# Swapping side chains on a minibinder for a YceI family protein

The target was a YceI family protein from a Geodermatophilaceae bacterium.

Target sequence: MSPFSGSATTRLHAAPGTWTLTAPTTAGFSVGSLGVRKVAGTIPVITAQVDVAEDGSVHSVAAVLSIDRIDTGHTKRDKDLRRRGLLDLDTHPTLTFSSAQVTPGEAGWTVTGLLTAKGATRQITVQATTSEHDDGTVGVRLTGRLDRRDYGIKAPRFLISASVLFDIDARLRRT

Starting binder sequence: NVDLYSPEAKEFMKEMYKKFSKELIEDFREDKRIELRRAGKDPDNVKFTPDDEEDIRFLYGKMPEAIVELYKELNQ

Computed backbone of the complex, before any changes:
């Protein structure tokens, strides 16, 4: 039986317990640039934990990411992103997320919580879907968007769009 | 091949630098208004700090390359 299984027409259920990060996990993001181009990158996930209550409801979701290790595939850009006006990575090397509400739906979960980036804490909402794997792990795909200006990340719109799209493929194992 | 030294390219560079410069200043002013509102201060009292001025100068330094890239994209 899948730990996060449900039918297409019923609410999703999750196996009780603590689920923690395992490989493979990729946290990707993208922004628009120059009005015609997409810039994509990754940020390593340091920790992730999902606590599932005995009734199958998701009690909490928490994660820490190392934005200090941001990788856009472009060395000069990654160096520039470290600057105080951009990501200010010497002062704020991590992103942290802590859920406030986790609401099951027909096709997945809606997770609302607080993201802290560059010293600012703002509410975000993400959409999550699950997939089970033969090794007992569960894949979780998280998608959403945020406005970088809410966190004081200052860049001109012609280089970097205000809207940041993220797409995270996390792998979790019950511990 | 795209000719970056034609009269057309030079005029494009001039117009885009003017446009992007205005957008950069507007973006920095709006960011300051957001900060002021969150701090419970008057959002019309925008003042740039020396750090803001350094950040603006850095981003002005990025404009020539960005505009060249845009011209190439539009003329492929």
């Amino acid at each position: 039986m899948s730990p996060f299984s449900g039918s297409a027409t019923t609410r999703l259920h999750a196996a009780p317990g603590t689920w923690t990060l395992t490989a493979p996990t990729t946290a990707g993001f993208s922004v628009g640039s120059l009005g015609v181009r997409k810039v994509a990158g990754t940020i390593p996930v340091i920790t992730a934990q999902v606590d599932v209550a005995e009734d199958g409801s998701v009690h909490s979701v928490a994660a820490v990411l190392s934005i200090d290790r941001i990788d856009t595939g472009h060395t000069k850009r990654d160096k520039d992103l470290r600057r105080r006006g951009l990501l200010d990575l010497d002062t704020h090397p991590t992103l942290t997320f802590s859920s406030a509400q986790v609401t099951p739906g027909e096709a997945g979960w809606t997770v609302t919580g607080l993201l802290t980036a560059k010293g600012a804490t703002r509410q975000i909402t993400v959409q999550a879907t699950t997939s089970e794997h033969d090794d007992g792990t569960v894949g979780v795909r998280l998608t959403g968007r945020l406005d970088r200006r809410d966190y004081g990340i200052k860049a001109p719109r012609f280089l970097i769009s205000a809207s940041v799209l993220f797409d995270i493929d996390a792998r979790l194992r019950r511990t | 091949n795209v000719d970056l030294y034609s009269p057309e390219a030079k005029e494009f560079m001039k117009e885009m630098y003017k446009k992007f410069s205005k957008e950069l200043i507007e973006d920095f002013r709006e960011d300051k208004r957001i900060e002021l509102r969150r701090a419970g201060k008057d959002p019309d009292n925008v003042k740039f700090t020396p750090d803001d001025e350094e950040d603006i100068r850095f981003l002005y330094g990025k404009m020539p390359e960005a505009i060249v890239e845009l011209y190439k994209e539009l003329n492929q």

None of these binders was made or assayed, so every structure and every effect on binding described here is a prediction.

## Acidic side chains along the second helix

The first round changed the binder's aspartate 52 to tyrosine, and computed binding went down. Asp52 had formed a salt bridge with the target's Lys154. Tyrosine rested against that lysine but had no negative charge to offer it, and a separate bridge between binder Glu69 and target Arg37 also disappeared. Packing was apparently a poor substitute for charge pairing here, and the starting design remained the current lead.

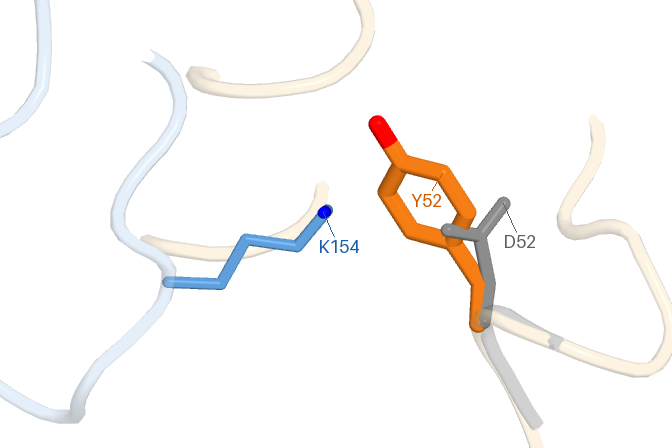
Aspartate 52 to tyrosine beside the target's Lys154, with the old side chain in gray, the new one in orange and the target in blue. Each close-up shows one of several predicted models, with close polar atoms joined by dashes; only those that persist from model to model count as bonds in the text.

Swapping glutamate 73 to arginine, near the end of the same helix, left predicted binding about unchanged. Glu73 had touched the target's Val36 and paired with its Arg37. Arginine lay against both, putting like charges close together, while binder Glu69 and Leu70 gained contact with target Leu34 and Val36, respectively. The added packing may have offset the lost salt bridge. The swap was not kept.

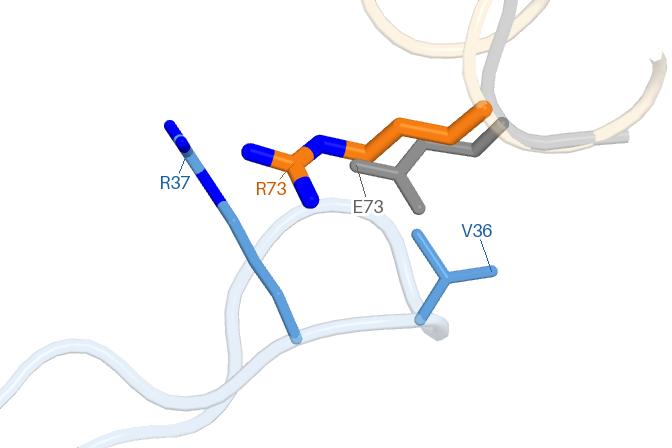
Glutamate 73 to arginine, with the target's Val36 and Arg37.

Glutamate 54 to tryptophan was strongly disfavored by the calculation. Glu54 had made a salt bridge with Arg83 in a target loop. The tryptophan variant could not be placed reliably on the target, so its contacts were unknown. Lost charge and added bulk were both plausible causes.

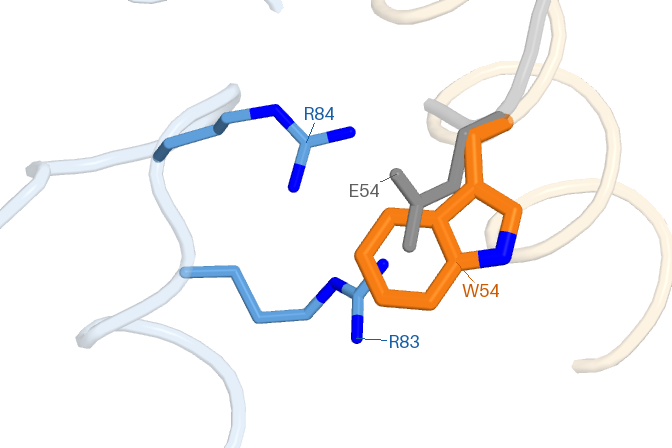
Glutamate 54 to tryptophan, with the target's Arg83 and Arg84.

## Packing around the target's Phe158 and Arg83

The next round made two swaps in the first helix, phenylalanine 20 to leucine and arginine 29 to lysine, and predicted binding improved. Leu20 sat against the target's Phe158, as the phenylalanine had, while neither side chain at position 29 made lasting contact with the target. Binder Asp27 also came to rest on target Pro156. The smaller leucine may have let the helix settle against this loop, but neither swap could be credited alone. Both were carried forward into the current lead.

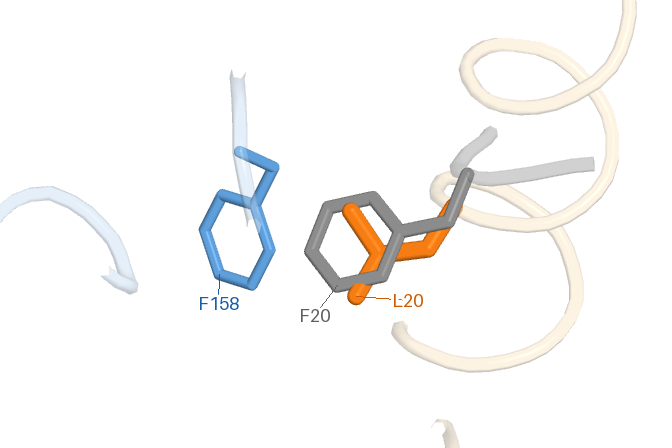
Phenylalanine 20 to leucine, next to the target's Phe158.

Computed binding fell sharply with the swap of phenylalanine 58 to aspartate. From the second helix, the Phe58 ring had lain against the target's Asp80 and Arg83. No trustworthy arrangement emerged for the variant, but aspartate would have removed that broad surface and could have brought a negative charge near Asp80. Even on a site this rich in arginine and lysine, an extra acid did not suit every position.

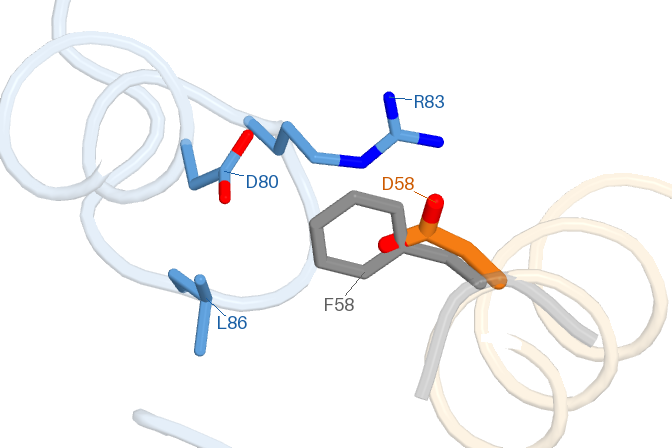
Phenylalanine 58 to aspartate, with the target's Asp80, Arg83 and Leu86.

Farther along that helix, leucine 70 to asparagine was predicted to be harmful. Leu70 had touched the target's Leu34, whereas asparagine hydrogen-bonded to the Leu34 backbone and leaned on Phe158. The first helix changed its contacts too. Binder Glu23 reached target Pro156 and the Arg157 backbone, and binder Asp31 paired with target Lys154. Meanwhile, binder Asp27 lost its packing on Pro156 and Arg157 along with its backbone hydrogen bond. The new contacts seemingly did not repay those they replaced.

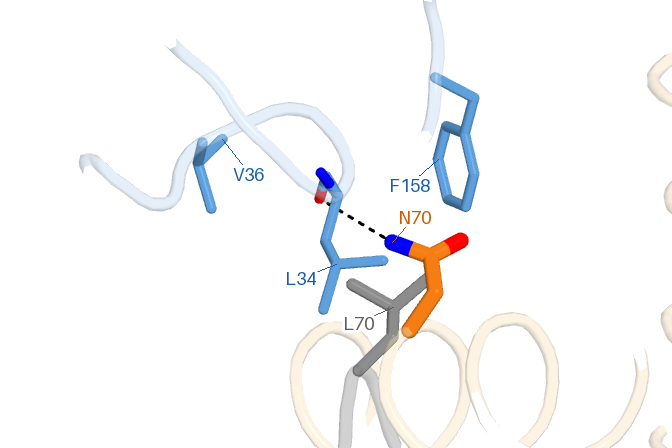
Leucine 70 to asparagine, with the target's Leu34, Val36 and Phe158.

## The target's Pro156 and its surroundings

One round combined leucine 20 to phenylalanine with leucine 24 to glutamine, and the pair was predicted to be harmless. The restored Phe20 still met the target's Phe158, and Gln24 lay on its Pro156 just as leucine had. These first-helix contacts appeared to tolerate different side chains, although opposing effects could have cancelled. The current lead kept both leucines.

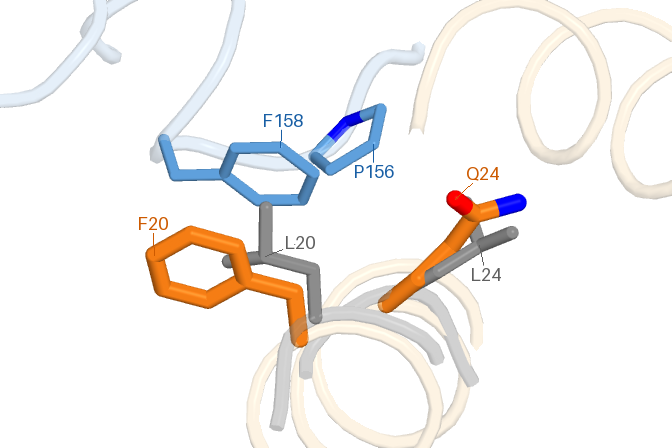
Leucine 20 to phenylalanine and leucine 24 to glutamine, with the target's Pro156 and Phe158.

Leucine 59 to methionine, in the second helix, was strongly favored by the calculation. Leu59 had reached only the target's Pro156. Methionine held that contact and extended to Leu86 and Ala155, though binder Phe28 slipped off target Lys154. The longer, unbranched and flexible side chain probably filled the nonpolar space between two target loops better than leucine could. This design became the current lead.

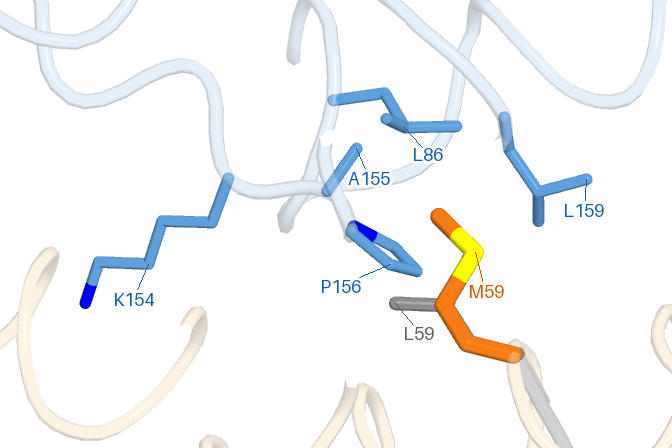
Leucine 59 to methionine, among the target's Leu86, Lys154, Ala155, Pro156 and Leu159.

Back on the first helix, isoleucine 34 to tryptophan reduced predicted binding. Ile34 had rested against the target's Arg149. Tryptophan preserved that contact and added both packing and a hydrogen bond to target Asp150. The contacts did not explain the decline, and the swap was dropped.

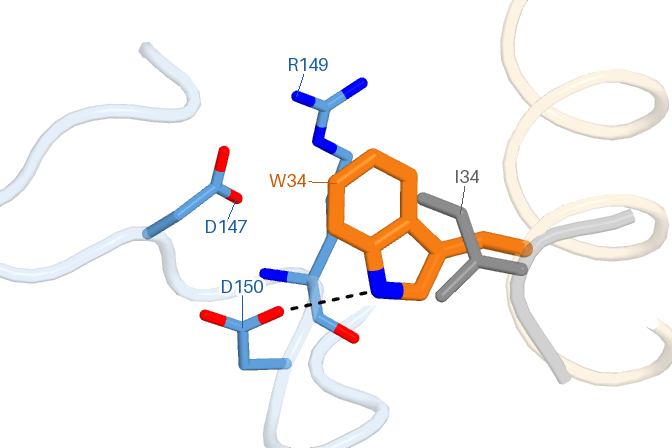
Isoleucine 34 to tryptophan, with the target's Asp147, Arg149 and Asp150.

## The loops bearing the target's Arg84 and Arg157

Aspartate 55 to asparagine came together with leucine 70 to histidine, and computed binding went down. Asp55, on the second helix, had formed a salt bridge with the target's Arg84, while neutral asparagine touched Gly85 instead. Arg84 also lost its packing and backbone hydrogen bond with binder Asp51 and its bridge to binder Glu54. His70 settled on target Leu34, where leucine had only grazed Leu34 and Val36, and the first helix gained packing on target Phe158 and Lys154. A looser hold on Arg84 might have contributed, but the effects of the two swaps could not be separated.

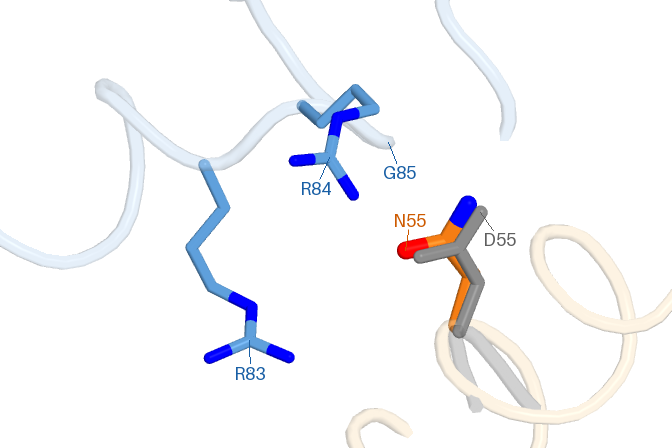
Aspartate 55 to asparagine, with the target's Arg83, Arg84 and Gly85.

Predicted binding was greatly reduced by the swap of aspartate 27 to tyrosine. From the first helix, Asp27 had nestled against the target's Pro156 and Arg157, hydrogen-bonding to the arginine's backbone and pairing with its charge. The variant had no dependable modelled position on the target. A bulky, neutral ring was probably unable to do the combined jobs of that short acidic side chain.

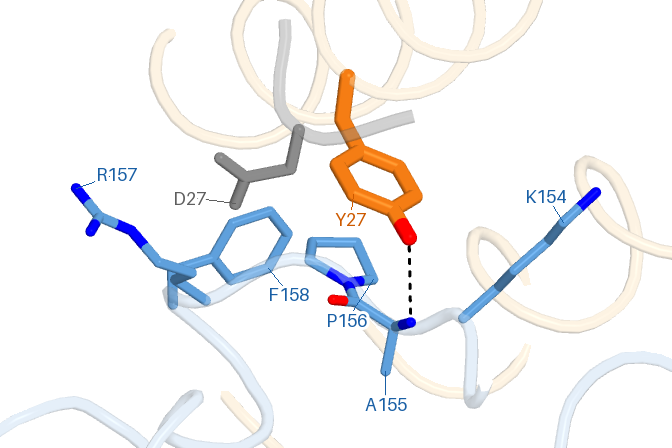
Aspartate 27 to tyrosine, beside the target's residues Lys154 through Phe158.

Aspartate 55 to glutamine made little difference to computed binding. The salt bridge to the target's Arg84 vanished again, as did the same supporting contacts from binder Asp51 and Glu54. Glutamine, however, both touched target Gly85 and hydrogen-bonded to the backbone of target Lys154, and binder Phe28 regained contact with that lysine. Its extra reach may have compensated for the losses, which suggested that the Asp55 bridge was replaceable. The current lead retained aspartate.

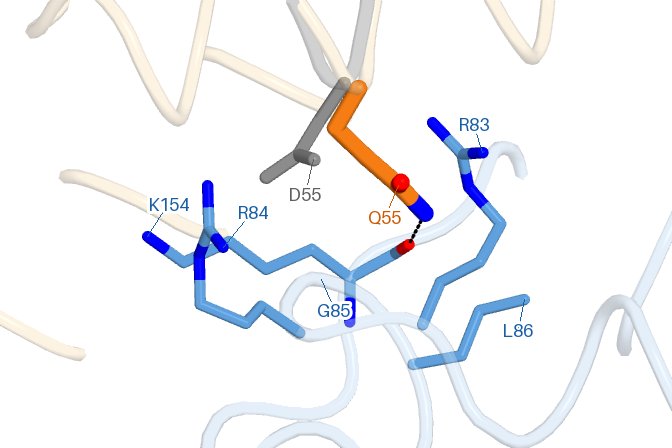
Aspartate 55 to glutamine, with the target's Arg84, Gly85 and Lys154 among the residues drawn.

The calculation was indifferent to the swap of methionine 59 to phenylalanine. The ring covered the target's Leu86, Ala155 and Pro156, as methionine had, and also reached Leu159, while binder Phe28 returned to target Lys154. Spanning the two loops with a nonpolar side chain seemed to be what mattered, with no evident benefit from further contact. Met59 stayed.

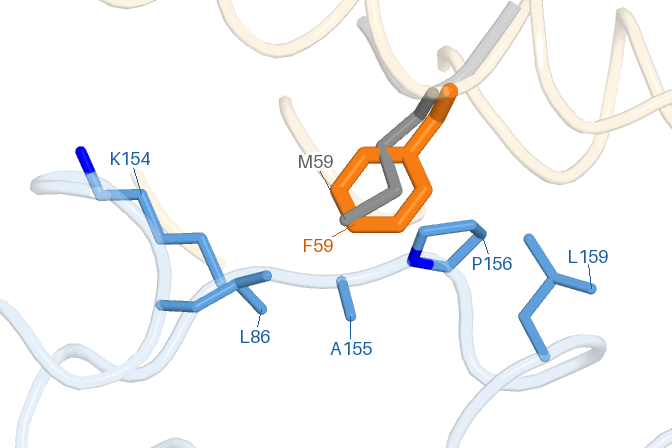
Methionine 59 to phenylalanine, among the target's Leu86, Lys154, Ala155, Pro156 and Leu159.

Changing aspartate 55 to tyrosine was predicted to be harmful. Tyrosine gave up the bridge to the target's Arg84, spread across Gly85, Leu86 and Lys154, and hydrogen-bonded to the Lys154 backbone as glutamine had. This time binder Asp51 lost its salt bridge to Arg84 as well as its packing and backbone hydrogen bond. The large ring may have cost more by separating Asp51 from that arginine than it earned through its own contacts.

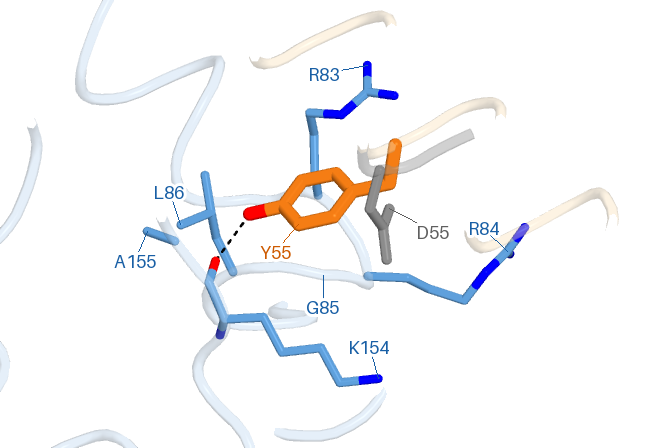
Aspartate 55 to tyrosine, with the target's Arg83 through Leu86, Lys154 and Ala155.

With aspartate 51 changed to asparagine, predicted binding stayed about level. This second-helix residue lost its salt bridge to the target's Arg84 but kept its packing and backbone hydrogen bond. Its charge therefore looked dispensable, at least while binder Asp55 still paired with the same arginine. The swap was not carried forward.

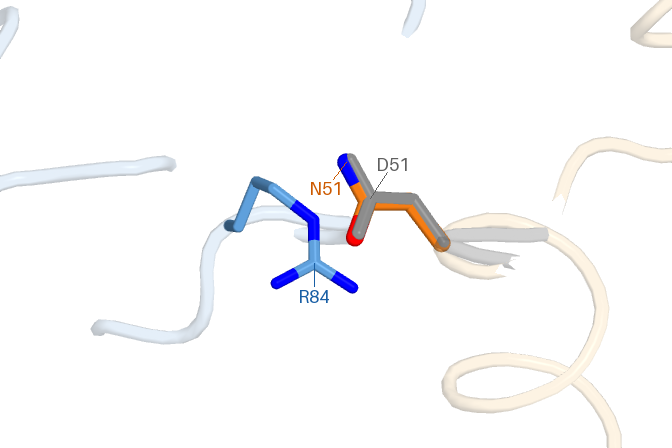
Aspartate 51 to asparagine, next to the target's Arg84.

## The first helix beside the target's Phe158

Leucine 20 to lysine was predicted to be helpful, and it joined the current lead. Like leucine, lysine lay against the target's Phe158. Binder Leu70 now touched that ring too, while the bridge between binder Glu54 and target Arg84 was lost. Lysine's long carbon chain can cover an aromatic ring while leaving its charged tip in water, so better packing around Phe158 was one possible explanation.

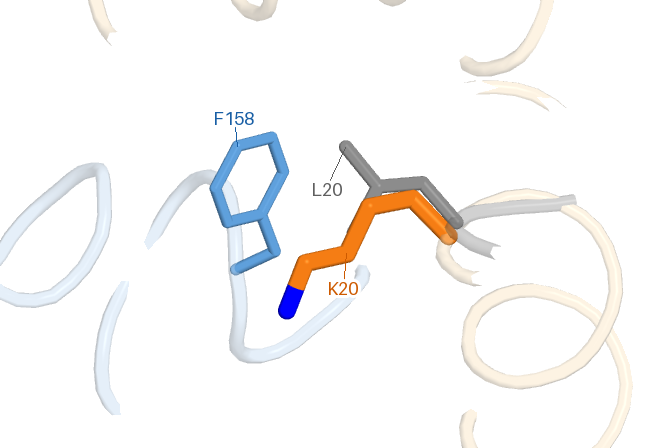
Leucine 20 to lysine, next to the target's Phe158.

## The whole interface

The best design overall differed from the start by phenylalanine 20 to lysine, arginine 29 to lysine and leucine 59 to methionine. Its predicted binding was greatly improved over that of the starting binder, and its interface was modelled with confidence.

Final binder sequence: NVDLYSPEAKEFMKEMYKKKSKELIEDFKEDKRIELRRAGKDPDNVKFTPDDEEDIRFMYGKMPEAIVELYKELNQ

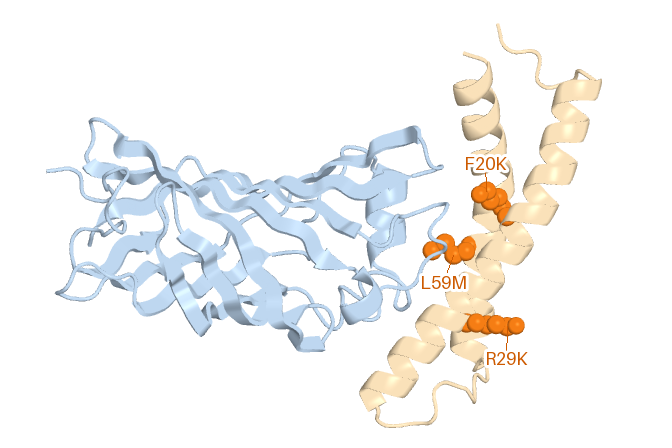
The final complex, with the target in pale blue, the binder in pale orange and the side chains that differ from the start as orange spheres.

Against this target, the predictions favored a binder that combined nonpolar packing with well-placed acids. The clearest gain came at binder position 59, where methionine or phenylalanine could span the target's Leu86, Ala155 and Pro156. Next door, position 58 did far better with an aromatic ring than with aspartate. Around the target's Phe158, the best design used Lys20, Met63 and Leu70, with lysine preferred to leucine at position 20.

Among the binder's acids, the predictions favored keeping Asp27 against target Arg157, Glu54 against Arg83 and Asp52 against Lys154, although each was compared only with a large aromatic residue. Charge mattered less at binder positions 51 and 73, and position 55 accepted either aspartate or a glutamine that reached the target's backbone.

The swaps to avoid, by these predictions, were bulky aromatics at binder positions 27, 34, 52, 54 and 55, aspartate at 58 and asparagine at 70. Several of these made new contacts and still lowered computed binding. The largest predicted gain came from a modest change that extended a nonpolar contact while leaving the surrounding salt bridges in place.